# Swaps in an antibody against a molybdopterin synthase subunit

The target is the molybdopterin synthase sulfur carrier subunit from Alphaproteobacteria.

Target sequence: MTKLLFFGRTRDAAGCGEMDCEIPAAIESVADLRAWIASRDPALGAVLAARDIRVAADQCICVNEGASIRGASEIAFMPPLSGG

Starting antibody Fv, numbered sequentially along each chain: VH: QVQLVQSGAEVKKPGSSVKVSCKASGGTFSDYSYSWVRQAPGQGLEYLGWIRVGFDSTKYNEKFKGRVTITADKSTSTAYMELSSLRSEDTAVYYCARRKGDYPDRGQLAYWGQGTMVTVSS VL: DVVMTQSPLSLPVTLGQPASISCRSSQSDLYSDGNTNLYWFQQRPGQSPRRLIYKVSNRDSGVPDRFSGSGSGTDFTLKISRVEAEDVGVYYCMQFFDSTATFGQGTKLEIK

Structures and binding effects alike are computed, not measured, and may be mistaken.

## Heavy G54->E

Heavy G54 grazes target R40, so what does a glutamate do here?

Computed binding goes down sharply, and no reliable pose emerges. Opposite charges could attract, but this CDR-H2 position may need glycine's small size or backbone freedom.

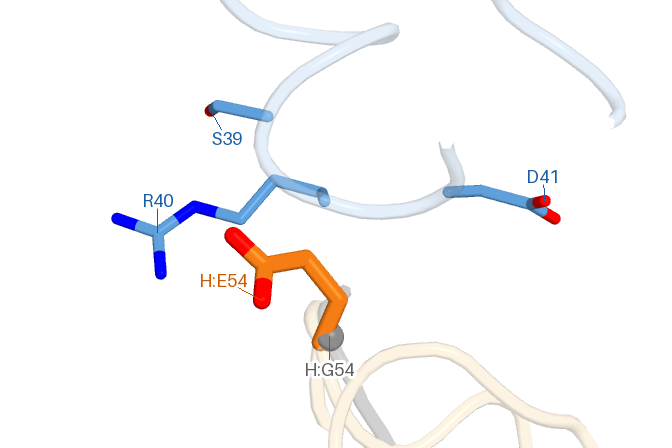
Heavy G54->E laid onto the earlier pose, with the old residue gray, the new one orange, and target S39, R40 and D41 blue. The close-ups each come from a single predicted structure, whose polar contacts are dashed; some don't hold up in repeat predictions, and the text doesn't count them.

## Heavy Q108->P

What about proline at heavy Q108, a CDR-H3 residue with no lasting target contact?

The candidate ranks lower than the start, and its placement is uncertain. Proline restricts the backbone and may distort the loop.

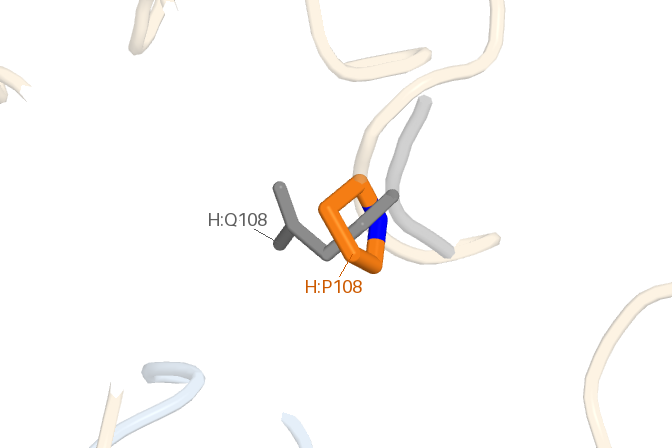
Heavy Q108->P, with no target residue near enough to draw.

## Heavy R52->I

Heavy R52 in CDR-H2 lies against target A14 and M19 and hydrogen-bonds to the A14 backbone. How does isoleucine compare?

It scores far below the start, with no dependable pose. A short, branched side chain may fit poorly where a long, flexible one lay.

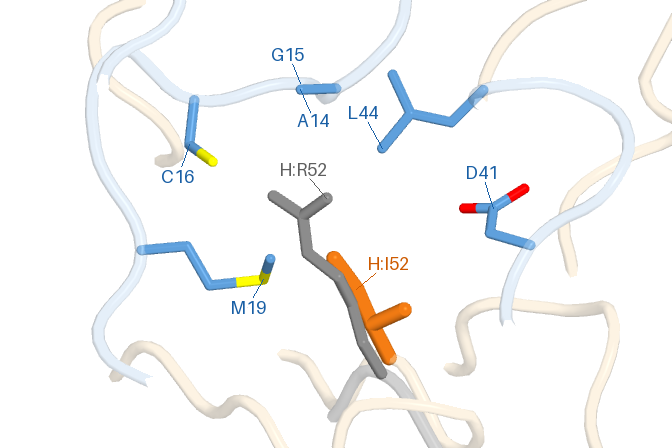
Heavy R52->I on the earlier pose, near target A14, M19 and D41.

## Heavy F55->V

Heavy F55 in CDR-H2 nestles among target M19, W36, I37, R40 and D41. What happens with valine?

The candidate is much less likely to bind, by the model, and has no clear pose. Valine is probably too small for this largely hydrophobic pocket.

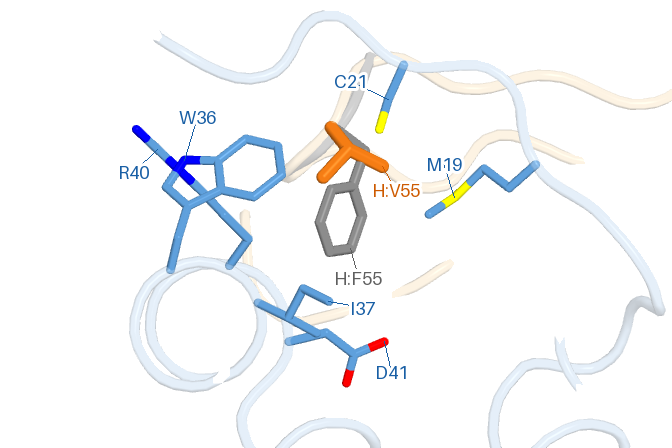
Heavy F55->V on the earlier pose, near target M19, W36 and I37.

## Heavy R52->L

How does leucine fare in place of heavy R52, against target A14 and M19?

The swap is predicted to be strongly deleterious, leaving the pose unresolved. Leucine cannot make arginine's hydrogen bond, and its forked shape may pack too poorly to compensate.

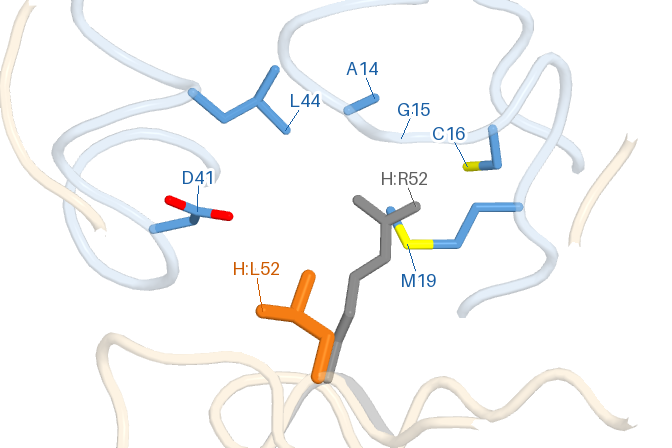
Heavy R52->L on the earlier pose, near target A14, C16 and M19.

## Heavy F55->N

What if asparagine replaces heavy F55 beside target M19, W36 and I37?

It ranks far lower than the start, and the model cannot place it reliably. A small polar amide is likely a poor partner for these nonpolar side chains.

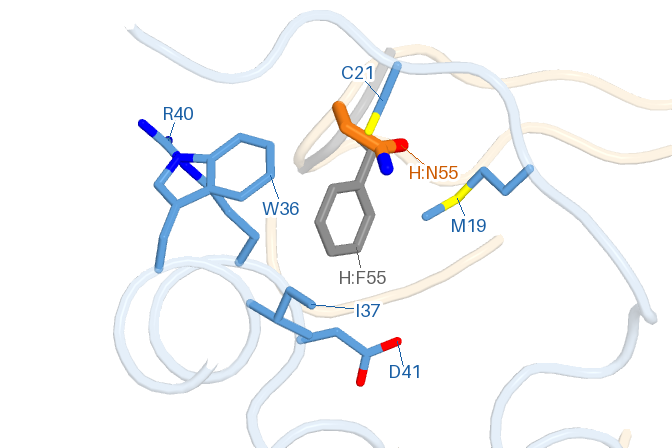
Heavy F55->N on the earlier pose, near target M19, W36 and I37.

## Heavy Y103->P and light S32->A

Heavy Y103 rests on target V47, and light S32 brushes target G8. What follows when they become proline and alanine?

The pair is predicted to be neutral and is not kept. The proline meets target P42, A43 and A46, while the alanine still brushes G8. Heavy G54 gains a hydrogen bond to target R40, heavy R99 and D105 reach target A13, and heavy R106 leaves target A43. CDR-H3 seems to rearrange without net benefit.

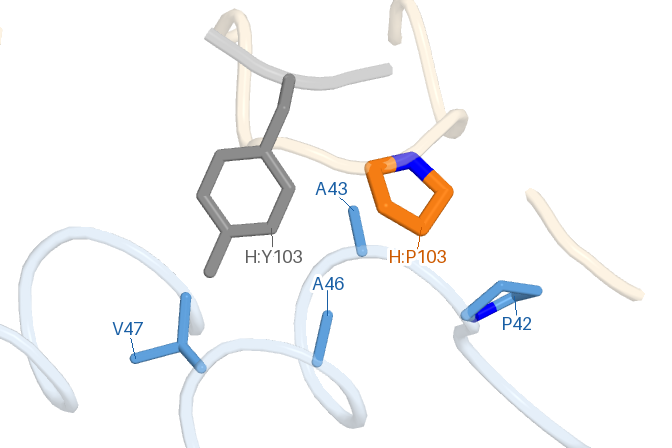
Heavy Y103->P beside target P42, A43, A46 and V47.

## Heavy S57->I and light F96->R

Heavy S57 touches target M19, and light F96 touches target G15. What do isoleucine and arginine do in their respective places?

Computed binding goes down, and the pose is uncertain. Crowding by isoleucine or the new charge could be responsible, but the two cannot be separated.

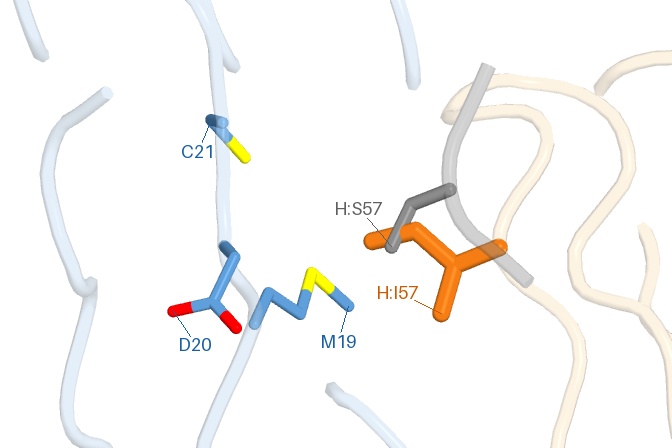
Heavy S57->I beside target M19, D20 and C21.

## Heavy S57->Y

And if only heavy S57, next to target M19, changes to tyrosine?

This scores far below the start, without a trustworthy pose. Both candidates that enlarge this serine lose ground, suggesting limited room.

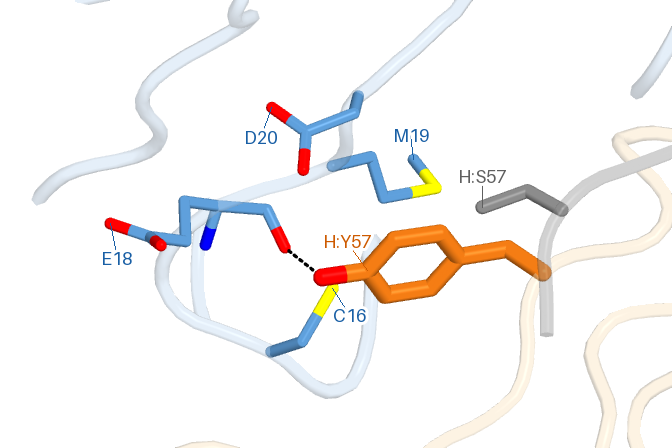
Heavy S57->Y beside target C16, E18, M19 and D20.

## Heavy D31->Y

Heavy D31 in CDR-H1 sits against target P42. What does tyrosine change?

Computed binding goes up greatly, making this the best design so far, and later candidates carry the swap. Tyrosine still lies on target P42, while heavy R106 loses contact with target A43. An aromatic ring often stacks well on proline, and removing a negative charge near target D41 may also help, though the contacts alone do not explain so large a gain.

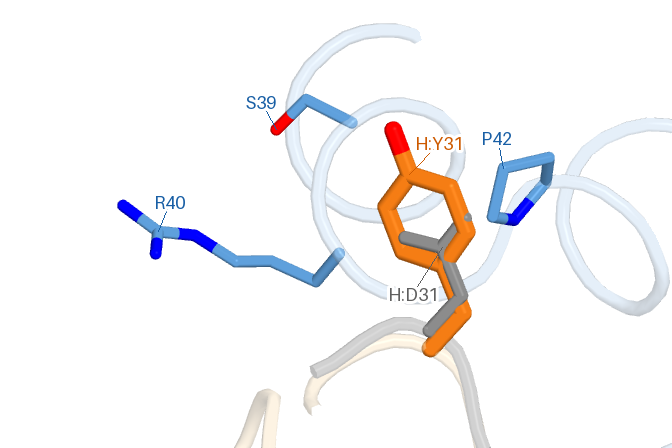
Heavy D31->Y beside target S39, R40 and P42.

## Heavy Y103->K

In the best design so far, heavy Y103 has no consistent target contact. How does lysine do there?

It ranks about level and is not kept. Lysine only skims target A43, so this position seems to contribute little.

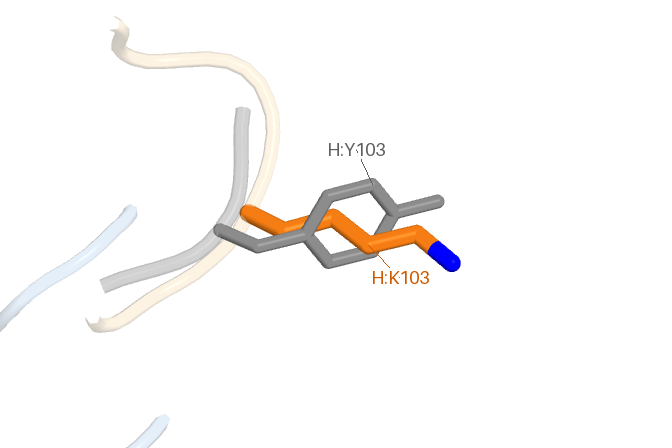
Heavy Y103->K, with no target residue near enough to draw.

## Heavy F55->R

What comes of putting arginine at heavy F55, whose ring touches target D41 and R40 as well as M19, W36 and I37?

The candidate ranks far below the best design so far and finds no settled pose. Burying a positive charge beside target R40 probably costs more than pairing with D41 could return.

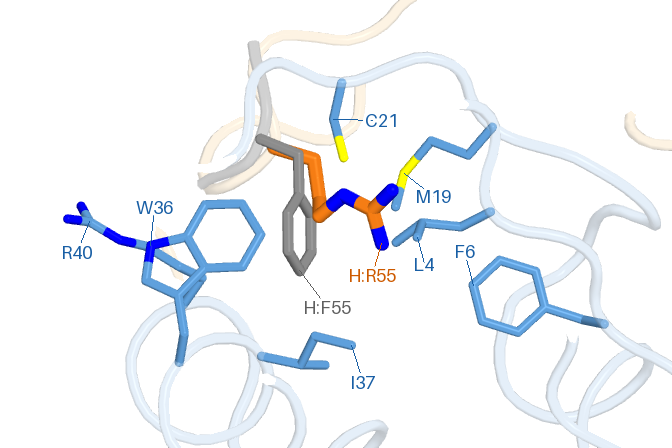
Heavy F55->R on the earlier pose, near target M19, W36, I37 and R40.

## Heavy F55->W

How does tryptophan compare with heavy F55 in the same pocket around target W36?

By the model, it is much less likely to bind. It retains the pocket contacts, reaches target C21 and hydrogen-bonds to target D41. Heavy G54 gains a hydrogen bond to target R40, but heavy S57 loses one to the target D20 backbone. The larger ring may shift the loop, so extra contacts need not mean a better fit.

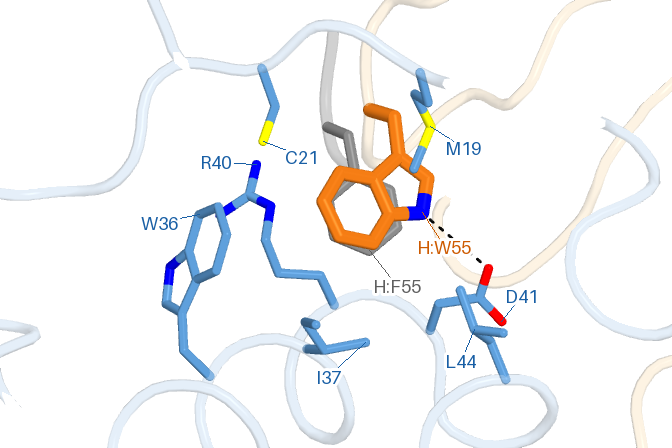
Heavy F55->W among target M19, C21, W36, I37 and D41.

## Heavy F55->I and light N37->Y

Heavy F55 fills that pocket, and light N37 hydrogen-bonds to target D12. What if they become isoleucine and tyrosine?

Together they are predicted to be highly deleterious, with no reliable pose. Losing the phenyl ring could suffice, given the other swaps there, so the light swap's effect is unknown.

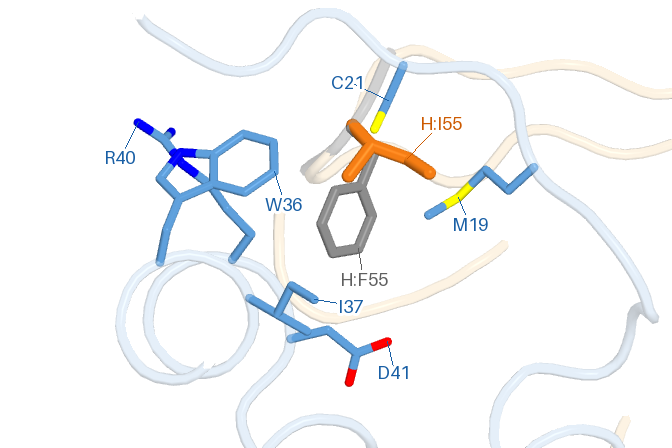
Heavy F55->I on the earlier pose, near target M19, W36 and I37.

## Heavy S30->Y and heavy F55->D

Heavy S30 just reaches target R40, which also borders heavy F55's pocket. How do tyrosine at 30 and aspartate at 55 fare?

Computed binding drops steeply, and the pose is unclear. The likely cause is a carboxylate in a hydrophobic site beside target D41, although neither swap is tested alone.

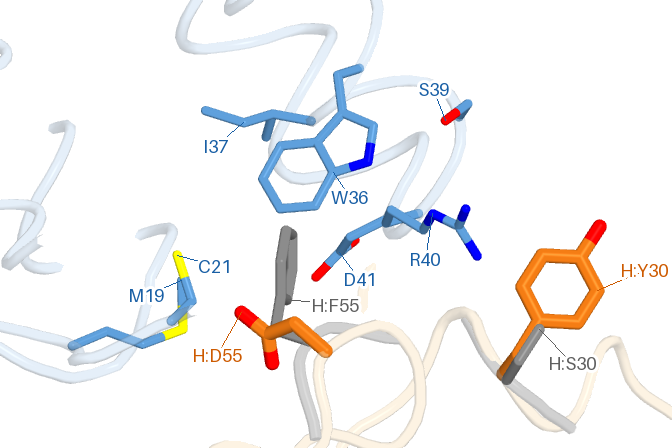
Heavy F55->D and S30->Y on the earlier pose, near target M19, W36, R40 and D41.

## Heavy G54->S

What does serine do at heavy G54, in glancing contact with target R40?

It scores far below the best design so far. The serine lies against target R40 and hydrogen-bonds to it through its own backbone, and heavy Y31 also reaches R40. However, heavy S57 loses its bond to target D20. As with glutamate, a side chain here may disturb the loop's shape.

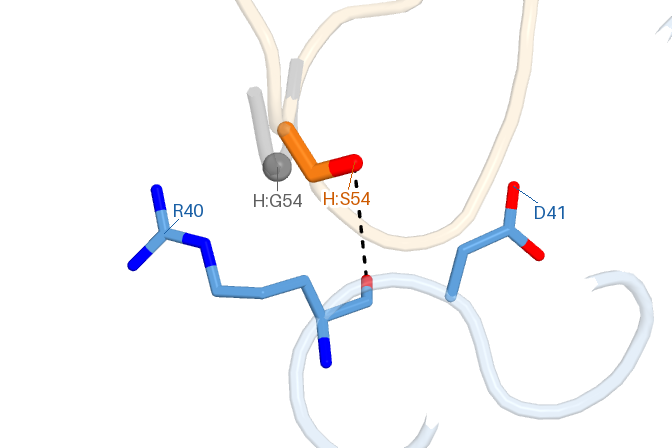
Heavy G54->S beside target R40 and D41.

## Heavy R52->G

Heavy R52 now forms a salt bridge with target D41 besides contacting A14 and M19. What happens with glycine?

The candidate ranks far lower and cannot be placed with confidence. Removing the side chain probably leaves a gap and loosens CDR-H2.

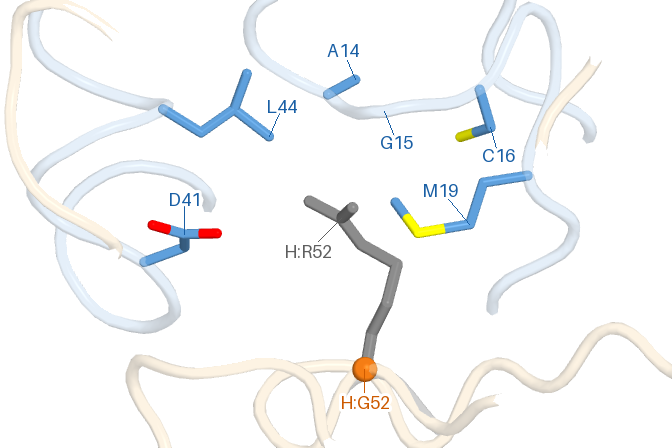
Heavy R52->G on the earlier pose, near target A14, M19 and D41.

## Heavy R52->M and light L30->V

Heavy R52 engages target A14, M19 and D41, while light L30 has no stable target contact. What do methionine and valine bring, respectively?

The pair is predicted to be beneficial, and both swaps are kept. Methionine gives up the hydrogen bond and salt bridge and lies against target C16 and M19, while heavy K59 gains a hydrogen bond to the target E18 backbone. Flexible and unbranched like arginine, methionine may fit where leucine and isoleucine do not. The valine makes no stable contact either, but an indirect contribution cannot be excluded.

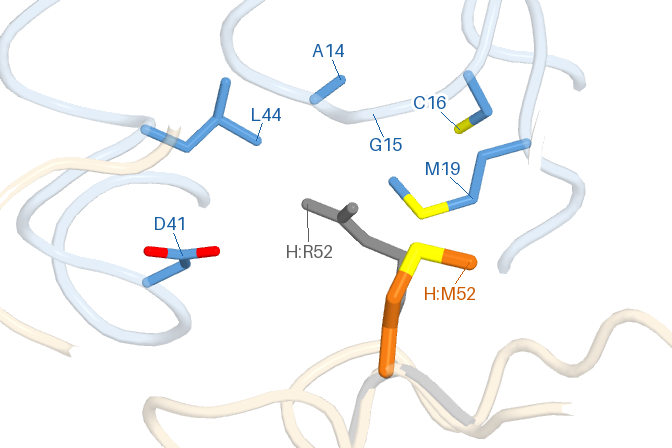
Heavy R52->M beside target A14, C16, M19 and D41.

## Heavy D31->Y, heavy R52->M and light L30->V together

The best design overall carries these three swaps: VH: QVQLVQSGAEVKKPGSSVKVSCKASGGTFSYYSYSWVRQAPGQGLEYLGWIMVGFDSTKYNEKFKGRVTITADKSTSTAYMELSSLRSEDTAVYYCARRKGDYPDRGQLAYWGQGTMVTVSS VL: DVVMTQSPLSLPVTLGQPASISCRSSQSDVYSDGNTNLYWFQQRPGQSPRRLIYKVSNRDSGVPDRFSGSGSGTDFTLKISRVEAEDVGVYYCMQFFDSTATFGQGTKLEIK

It ranks far higher than the start, and its predicted interface is moderately confident.

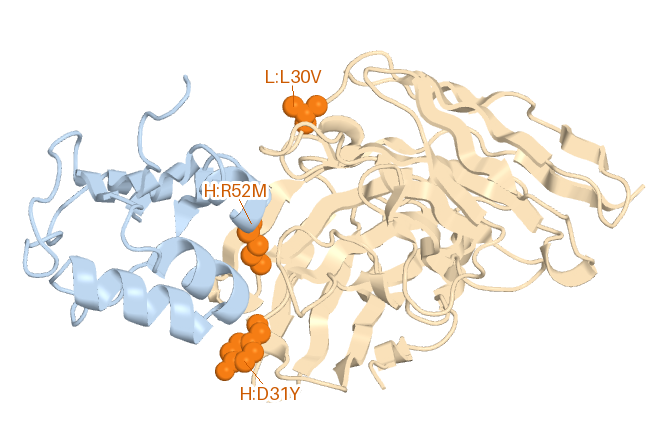
The final complex, with the target pale blue, the binder pale orange and the changed side chains as orange spheres.

What does this target want from a binder?

The predictions favor a closely fitted heavy CDR-H2. That means phenylalanine at 55, among target M19, W36, I37 and L44, with glycine at 54, a small serine at 57 and a long, unbranched side chain at 52. They also favor tyrosine at heavy 31 against target P42. Heavy R99 pairs with target D41 and light Y31 touches target D12, though neither is varied, while heavy 103 appears tolerant.

By the model, the things to avoid are smaller, larger or charged replacements for heavy F55, added bulk at heavy 54 or 57, branched aliphatic residues or glycine at heavy 52, and proline at heavy 108.